# Mutational analysis of a nanobody against Asuc_0343

The target was the UPF0225 protein Asuc_0343 from Actinobacillus succinogenes.

Target sequence: MTALCPCQSGLDYADCCEPFHSFKTCPQTAEQLMRSRYCAYVLKNIDYVIQTTVPGQQAQLDKTLLQDWANDTSWTGLQIVRHQPAVSKIHSKVEFNAFFKVNDEKQTHNENSLFVKIDGRWYFVDSTVELPNQKHPCLCGSGKKFKHCCGAYL

Starting nanobody, numbered sequentially along the chain: EVQLVESGGGLVQPGRSLTLSCAASGFTYRVSQMGWYRQAPGKQRELVAAIEGEEIIYADSVKGRFTISRDNAKNSIYLQMNSLRPEDTALYYCARKVDLSIGSHFVWGQGTQVTVSS

Backbone model:
């Protein structure tokens, strides 16, 4: 349609994040996934945020809390700082600045987010919830120890 | 679902003491701050005391009179309030700052009233 996508791509929402949010297609890169998750926060679509997090972590996410966070936040922009598309065969990192306001006060959140490919699909690795012990199997299901898999890049 | 439940408020005379408690449940996210805030009628909510990692922060108006502490086994924090003054009258809130994947969010309790008067 005529509305620009909140993800700051410069494309219309219908041609950018809407197919991802409706699950018609999957993001092809970690950067596309990151942009689509930012867009989901702007549009308060927490189901998408949860479903694009590593499956083994999804039960730890609190939808009500995430919804409250999204509702209380006025997003003002997104800047990609760095995209490392292949820190391993199945890992990618995207560093970004997200700009927002809380109580009319400008805030910046910088994060270098880790993404992992599982069965052909990219997922966000959420380091704000409980992570496996370093020597235990990785949360991505690779069969490697966490410290030698996702944990090596957090 | 996350919950913070305050208790221990009440009506006390100036110079007396109260202990506030806050029990937390349902938190799965990393918490970067736990603390007490208060809001007096007609005023903005203000920090009273907070724990950030191993650091403790007090508002100037309560230093030397109030002590924040925590009991990790009970998932609780406390505020010991000594030498209470009428200006300490307020609704006291327990709060936790949870870290999220794209920012931080404060979770608030419902508040417990402290009234200091003759």
């Amino acid at each position: 349609m005529t509305a620009l996508c909140p993800c700051q791509s410069g494309l219309d929402y219908a041609d950018c994040c809407e197919p991802f949010h409706s699950f018609k297609t999957c993001p092809q890169t970690a950067e596309q996934l990151m942009r689509s998750r930012y867009c989901a926060y702007v549009l308060k679509n927490i189901d998408y945020v949860i479903q694009t997090t590593v499956p083994g972590q999804q039960a730890q996410l609190d939808k009500t809390l995430l919804q409250d966070w999204a509702n209380d936040t006025s997003w003002t922009g997104l800047q990609i700082v760095r995209h490392q598309p292949a820190v391993s065969k199945i890992h990618s990192k995207v560093e970004f600045n997200a700009f927002f306001k809380v109580n009319d006060e400008k805030q910046t959140h910088n994060e270098n987010s880790l993404f992992v490919k599982i069965d052909g699909r990219w997922y966000f690795v959420d380091s704000t919830v409980e992570l496996p012990n370093q020597k235990h199997p990785c949360l991505c299901g690779s069969g490697k120890k966490f410290k030698h898999c996702c944990g090596a890049y957090l | 679902e996350v919950q913070l439940v305050e208790s221990g408020g009440g009506l006390v005379q100036p110079g007396r003491s109260l202990t506030l408690s806050c029990a937390a449940s349902g938190f799965t996210y990393r918490v970067s701050q736990m603390g007490w805030y208060r809001q007096a009628p007609g005023k903005q909510r203000e920090l009273v005391a907070a724990i950030e990692g191993e650091e403790i922060i007090y508002a100037d108006s309560v230093k030397g009179r109030f002590t924040i502490s925590r009991d990790n086994a009970k998932n609780s924090i406390y505020l010991q309030m000594n030498s209470l003054r009428p200006e300490d009258t307020a609704l006291y809130y327990c709060a936790r700052k949870v870290d999220l994947s794209i920012g931080s969010h404060f979770v608030w309790g419902q508040g417990t009233q402290v009234t200091v008067s003759s």

All structures and binding changes described here were computed rather than measured.

## Step 1. I102V+H105Y

Both mutations lay in the binder's CDR3, where Ile102 packed against target Tyr41, Trp75, Phe96 and Ala98, and His105 against Asp68 and Trp69. Predicted affinity increased slightly, and the variant became the parent sequence.

Val102 exchanged target Ala98 for Trp69, while Tyr105 kept the histidine's contacts, reached Leu65 and hydrogen-bonded to Asp72. Valine plausibly suited the aromatic pocket and tyrosine offered longer reach, but their contributions could not be separated.

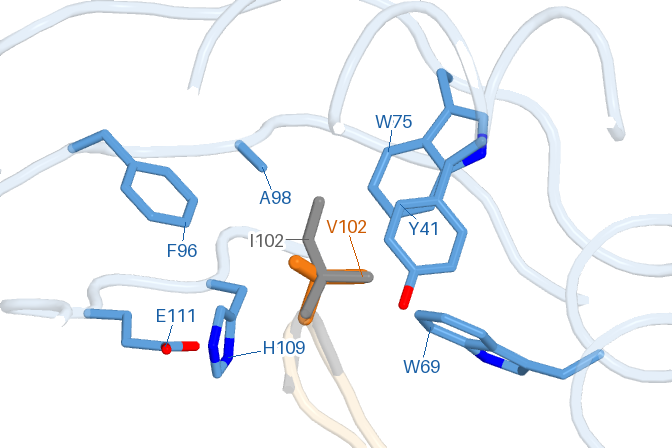
I102V, with the old side chain gray, the new one orange, and target Tyr41, Trp69, Trp75 and Phe96 among the blue residues. In every panel, a dashed line is a polar contact in that particular model; only those that persist from model to model count as bonds in the text.

## Step 2. V102N+G103M

Binder Val102 sat among target Tyr41, Trp69, Trp75 and Phe96, while Gly103 only grazed Trp69 and His109. The double mutant was a far poorer predicted binder and was discarded.

It could not be placed reliably on the target. Burying a polar amide among aromatic rings, or replacing a flexible glycine with a bulky residue, could each have been responsible.

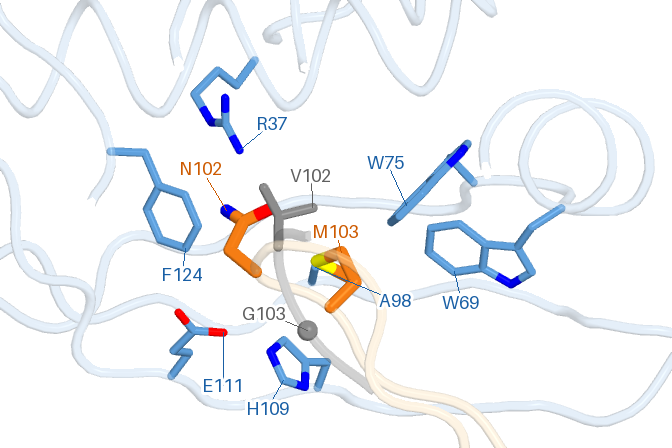
V102N+G103M near target Trp69, Trp75 and His109, with the parent superposed.

## Step 3. Y29F+Y105F

In CDR1, Tyr29 contacted target Leu61, Asp62, Leu65, Leu66, Thr128 and Val129 and hydrogen-bonded to the Asp62 backbone. Binder Tyr105 lay along the target helix from Leu65 to Asp72, bonding to the latter. The modelled interaction became much weaker, so both tyrosines stayed.

The binding geometry was uncertain. Since phenylalanine retains the ring but lacks the hydroxyl, one or both hydrogen bonds probably mattered.

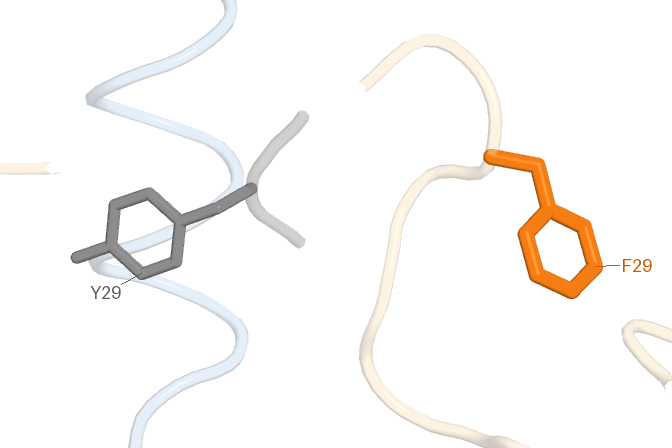
Y29F with the parent superposed and no target residue near enough to draw.

## Step 4. V102N+Y105N

Asparagine replaced both binder Val102, in the target's aromatic pocket, and Tyr105, against target Leu65, Asp68, Trp69 and Asp72. Predicted affinity decreased sharply, and the parent sequence was retained.

No dependable complex emerged. Both mutations removed nonpolar surface, a likely cause. V102N had now appeared in two large losses, though never alone.

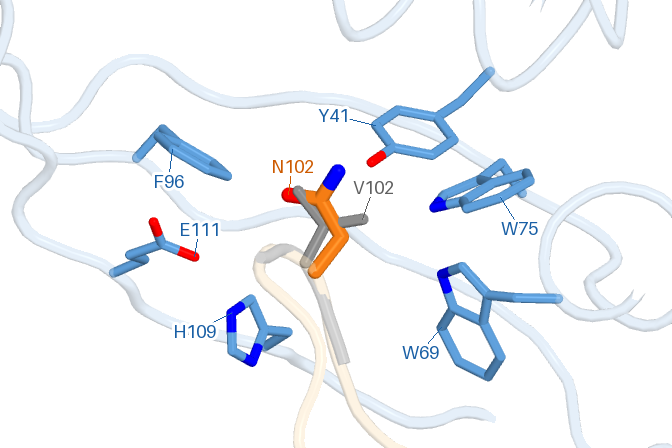
V102N among target Tyr41, Trp69, Trp75 and Phe96.

## Step 5. R30N+D99T

Arg30 in CDR1 hydrogen-bonded to the backbone of target Ser127 and paired its own backbone with that of Thr128, which Asp99 in CDR3 only brushed. This variant was expected to be a much weaker binder and was dropped.

Its placement was unreliable, and the parent's contacts did not reveal which mutation was responsible.

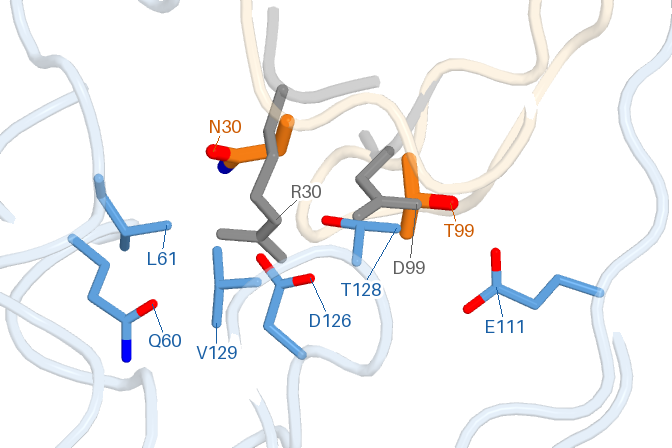
R30N+D99T near target Asp126, Thr128 and Val129, with the parent superposed.

## Step 6. S101K

Ser101 in CDR3 hydrogen-bonded to target Tyr41, bonded through its backbone to His109 and rested against Phe124. Lysine made a far poorer predicted binder and was not kept.

No trustworthy contacts could be assigned, but target Arg37 lay near this site and may have repelled the long, positively charged side chain.

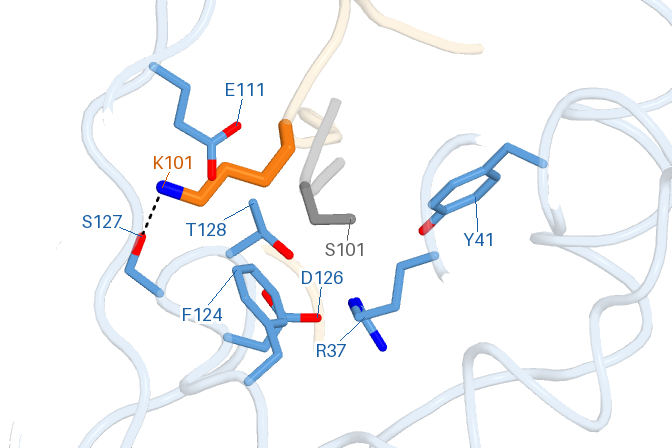
S101K beside target Arg37, Tyr41, Glu111 and Phe124.

## Step 7. S104N

Ser104 in CDR3 made only marginal contact with target Trp69. With asparagine, the modelled interaction got stronger, and the mutation entered the parent sequence.

The Asn104 backbone hydrogen-bonded to target Trp69, and the Val102 backbone gained a bond to Trp75. Because these involved the binder's main chain, the benefit probably arose from a subtle repositioning of the loop.

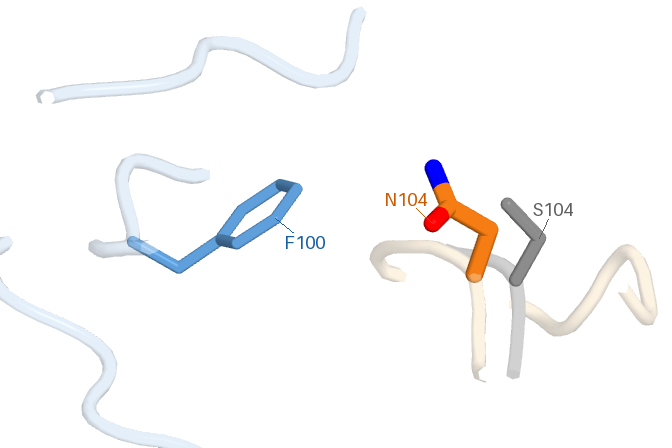
S104N beside target Phe100.

## Step 8. R30Q+G103L

Binder Arg30 bonded to the target backbone at Ser127 and Thr128, and Gly103 lightly touched Trp69, Phe100 and His109. A large decrease in predicted affinity followed, leaving the parent sequence unchanged.

The complex was not modelled with confidence. As in step 2, a bulky residue at position 103 may have crowded the loop, although neither step isolated that mutation.

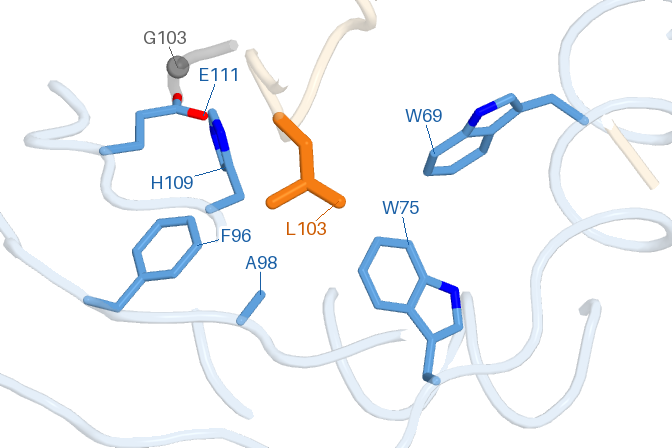
G103L near target Trp69, Trp75 and His109, with the parent superposed.

## Step 9. Y29N+V107L

Binder Tyr29 lay between the target segments around Leu61 and Val129, whereas Val107 in CDR3 scarcely reached Leu65. The pair gave a much weaker modelled interaction and was rejected.

No clear binding mode was found. Loss of the extensively packed ring seemed the likelier cause, but a contribution from Leu107 could not be excluded.

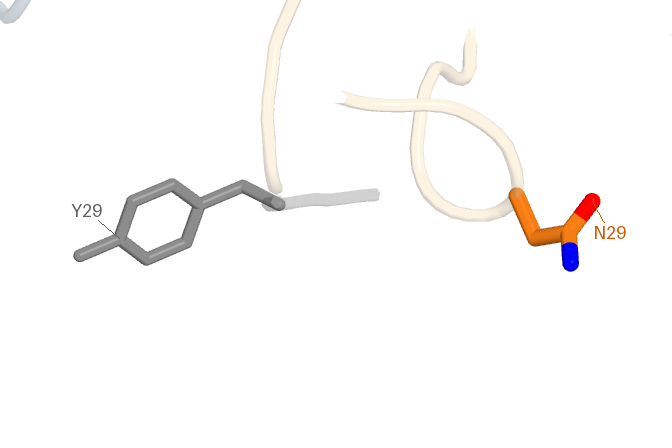
Y29N with the parent superposed and no target residue within drawing range.

## Step 10. R30N

Binder Arg30, the partner of target Ser127 and Thr128, was now mutated alone. Predicted affinity was essentially unchanged, and the parent sequence kept arginine.

Asn30 preserved the backbone pairing with Thr128, which needs no particular side chain, but lost the Ser127 bond. Elsewhere, binder Thr28 lost its bond to target Gln60, Val102 traded Trp69 for Tyr38, and Glu1 met the like-charged Asp62. This tolerance suggested that the loss in step 5 came from D99T or the combination, albeit in a slightly different parent.

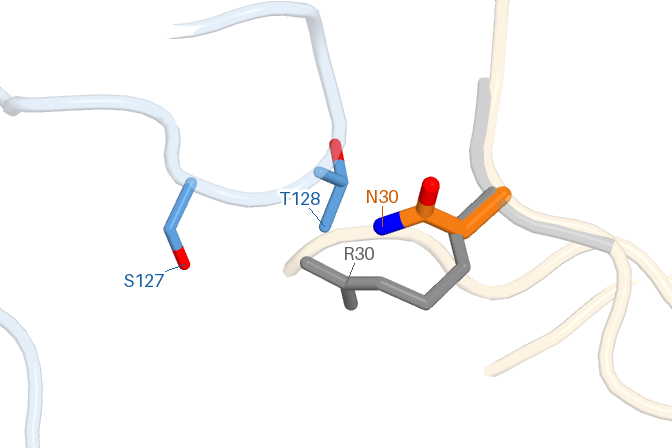
R30N beside target Ser127 and Thr128.

## Step 11. Y29Q

Binder Tyr29 combined a bond to the target's Asp62 backbone with packing against Leu61, Leu65, Leu66, Thr128 and Val129. The glutamine variant was a poorer predicted binder and was set aside.

Gln29 kept the Asp62 bond and added one to Thr128, but no longer reached Leu65 or Leu66. Despite some new packing elsewhere, binder Val102 lost its Trp75 bond and Phe96 contact, and Tyr105 lost Leu65. Hydrogen bonding apparently could not replace the aromatic ring.

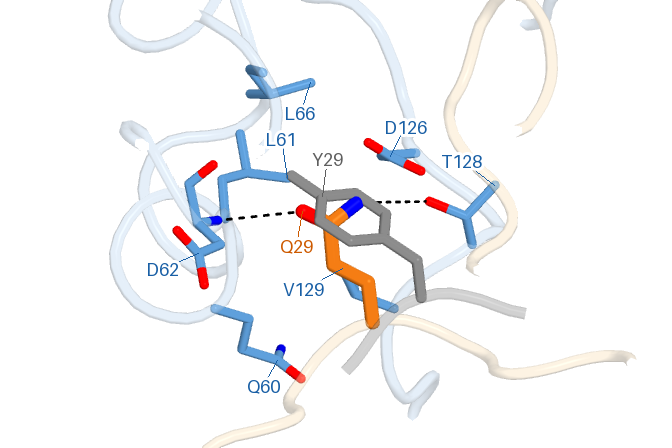
Y29Q among target Leu61, Asp62, Leu66, Thr128 and Val129.

## Step 12. S101E

In the current parent, Ser101 hydrogen-bonded to target Tyr41 and touched Phe124. Predicted affinity increased greatly with glutamate, which was carried forward.

Glu101 formed a salt bridge with target Arg37, kept the serine's contacts, packed against Tyr41 and bonded through its backbone to His109. Binder Leu100 lost contact with Leu66. Given the opposite result with lysine, charge complementarity was a likelier explanation than length alone.

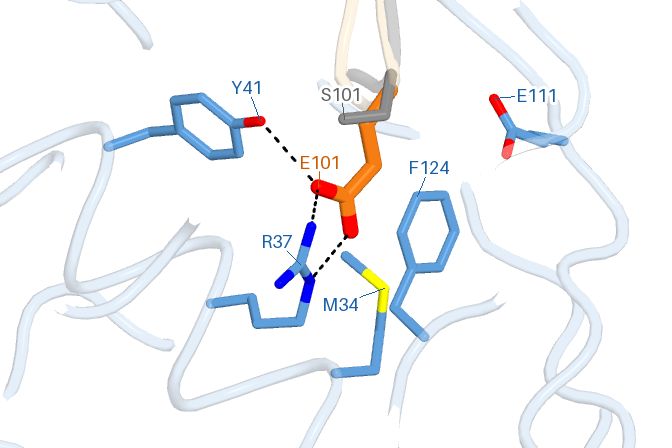
S101E beside target Met34, Arg37, Tyr41 and Phe124.

## Step 13. T28Q

Thr28 in CDR1 hydrogen-bonded to the backbone of target Gln60. Glutamine left the modelled interaction about as strong as before and was not adopted.

Gln28 only skimmed the target, while binder Leu100 gained a backbone bond to His109 and Val102 reached Tyr38. The Gln60 bond was apparently either minor or offset by these gains.

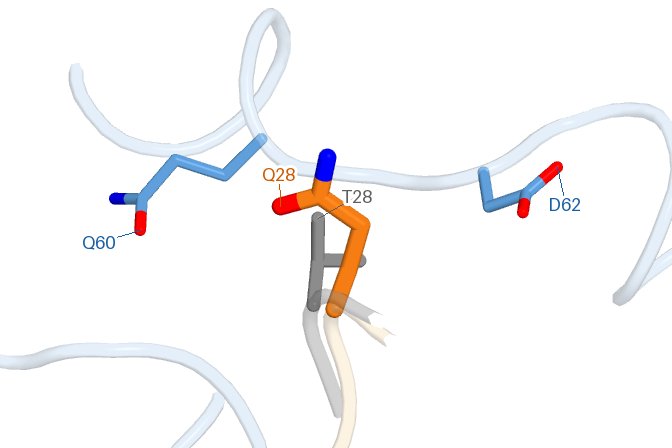
T28Q beside target Gln60 and Asp62.

## Step 14. V98L+N104S

In CDR3, Val98 was just within reach of target Leu65, and Asn104, here returned to serine, bonded through its backbone to Trp69. The variant was expected to be a slightly stronger binder and became the parent sequence.

Leu98 packed against target Leu65, the Leu100 backbone bonded to His109, and Val102 reached Tyr38. Ser104 kept the Trp69 bond, which therefore did not require asparagine. Leucine's extra length may have helped, but neither mutation was tested alone in this parent.

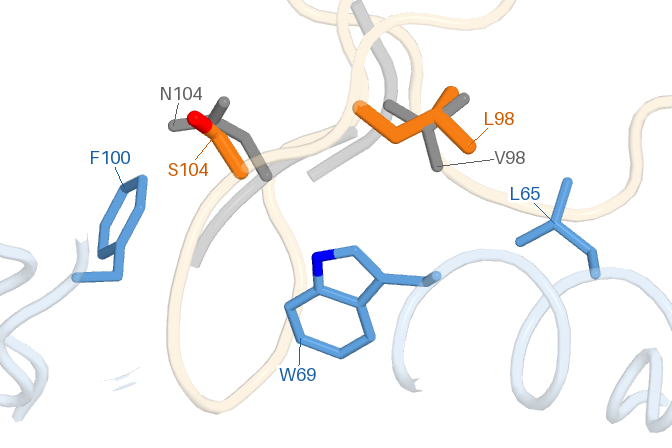
V98L+N104S with target Leu65, Trp69 and Phe100.

## Step 15. T28L+L98N

Binder Thr28 bonded to the target's Gln60 backbone, and Leu98 lay against Leu65. Predicted affinity fell steeply, and both mutations were discarded.

The resulting structure was too uncertain to interpret. Since position 28 had tolerated losing its bond, a polar residue facing Leu65 was a plausible cause, though Leu28 may also have contributed.

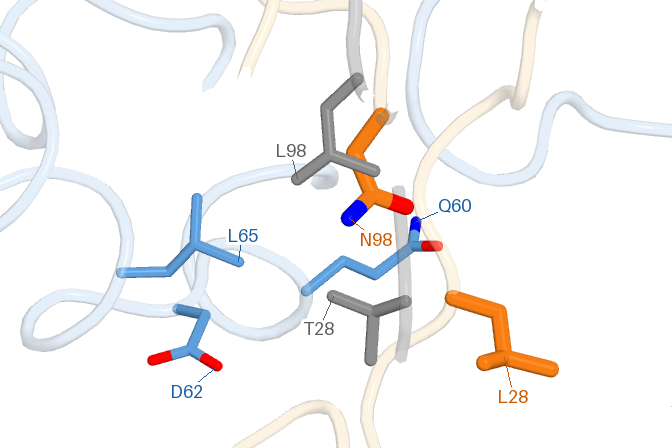
T28L+L98N with target Gln60, Asp62 and Leu65.

## The final design and the target's preferences

The best design came from step 14 and carried V98L+S101E+I102V+H105Y. It was a far better predicted binder than the starting nanobody, with a confidently modelled interface.

Final sequence: EVQLVESGGGLVQPGRSLTLSCAASGFTYRVSQMGWYRQAPGKQRELVAAIEGEEIIYADSVKGRFTISRDNAKNSIYLQMNSLRPEDTALYYCARKLDLEVGSYFVWGQGTQVTVSS

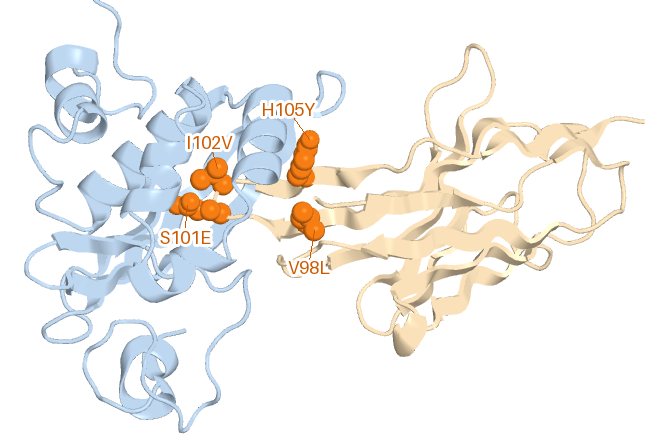
The final complex, with the target pale blue, the binder pale orange and the side chains that differ from the start as orange spheres.

In the binder's CDR3, the predictions favored an acidic residue at 101, facing target Arg37 and Tyr41, and a compact hydrophobic residue at 102, among Tyr38, Tyr41, Trp69, Trp75 and Phe96. In CDR1, they favored Tyr29, with its ring against the target's leucines and its hydrogen bond to the Asp62 backbone. Paired mutations lent weaker support to binder Tyr105, bonded to target Asp72, and Leu98, against Leu65. Binder positions 30 and 104 bonded through their backbones and, like 28, accepted an alternative polar side chain.

The predictions disfavored a positive charge at 101 and loss of the ring at 29. On the less direct evidence of double mutants, they also argued against asparagine at 98, 102 or 105, bulk in place of Gly103, threonine in place of Asp99, and removing the hydroxyls of Tyr29 and Tyr105 together.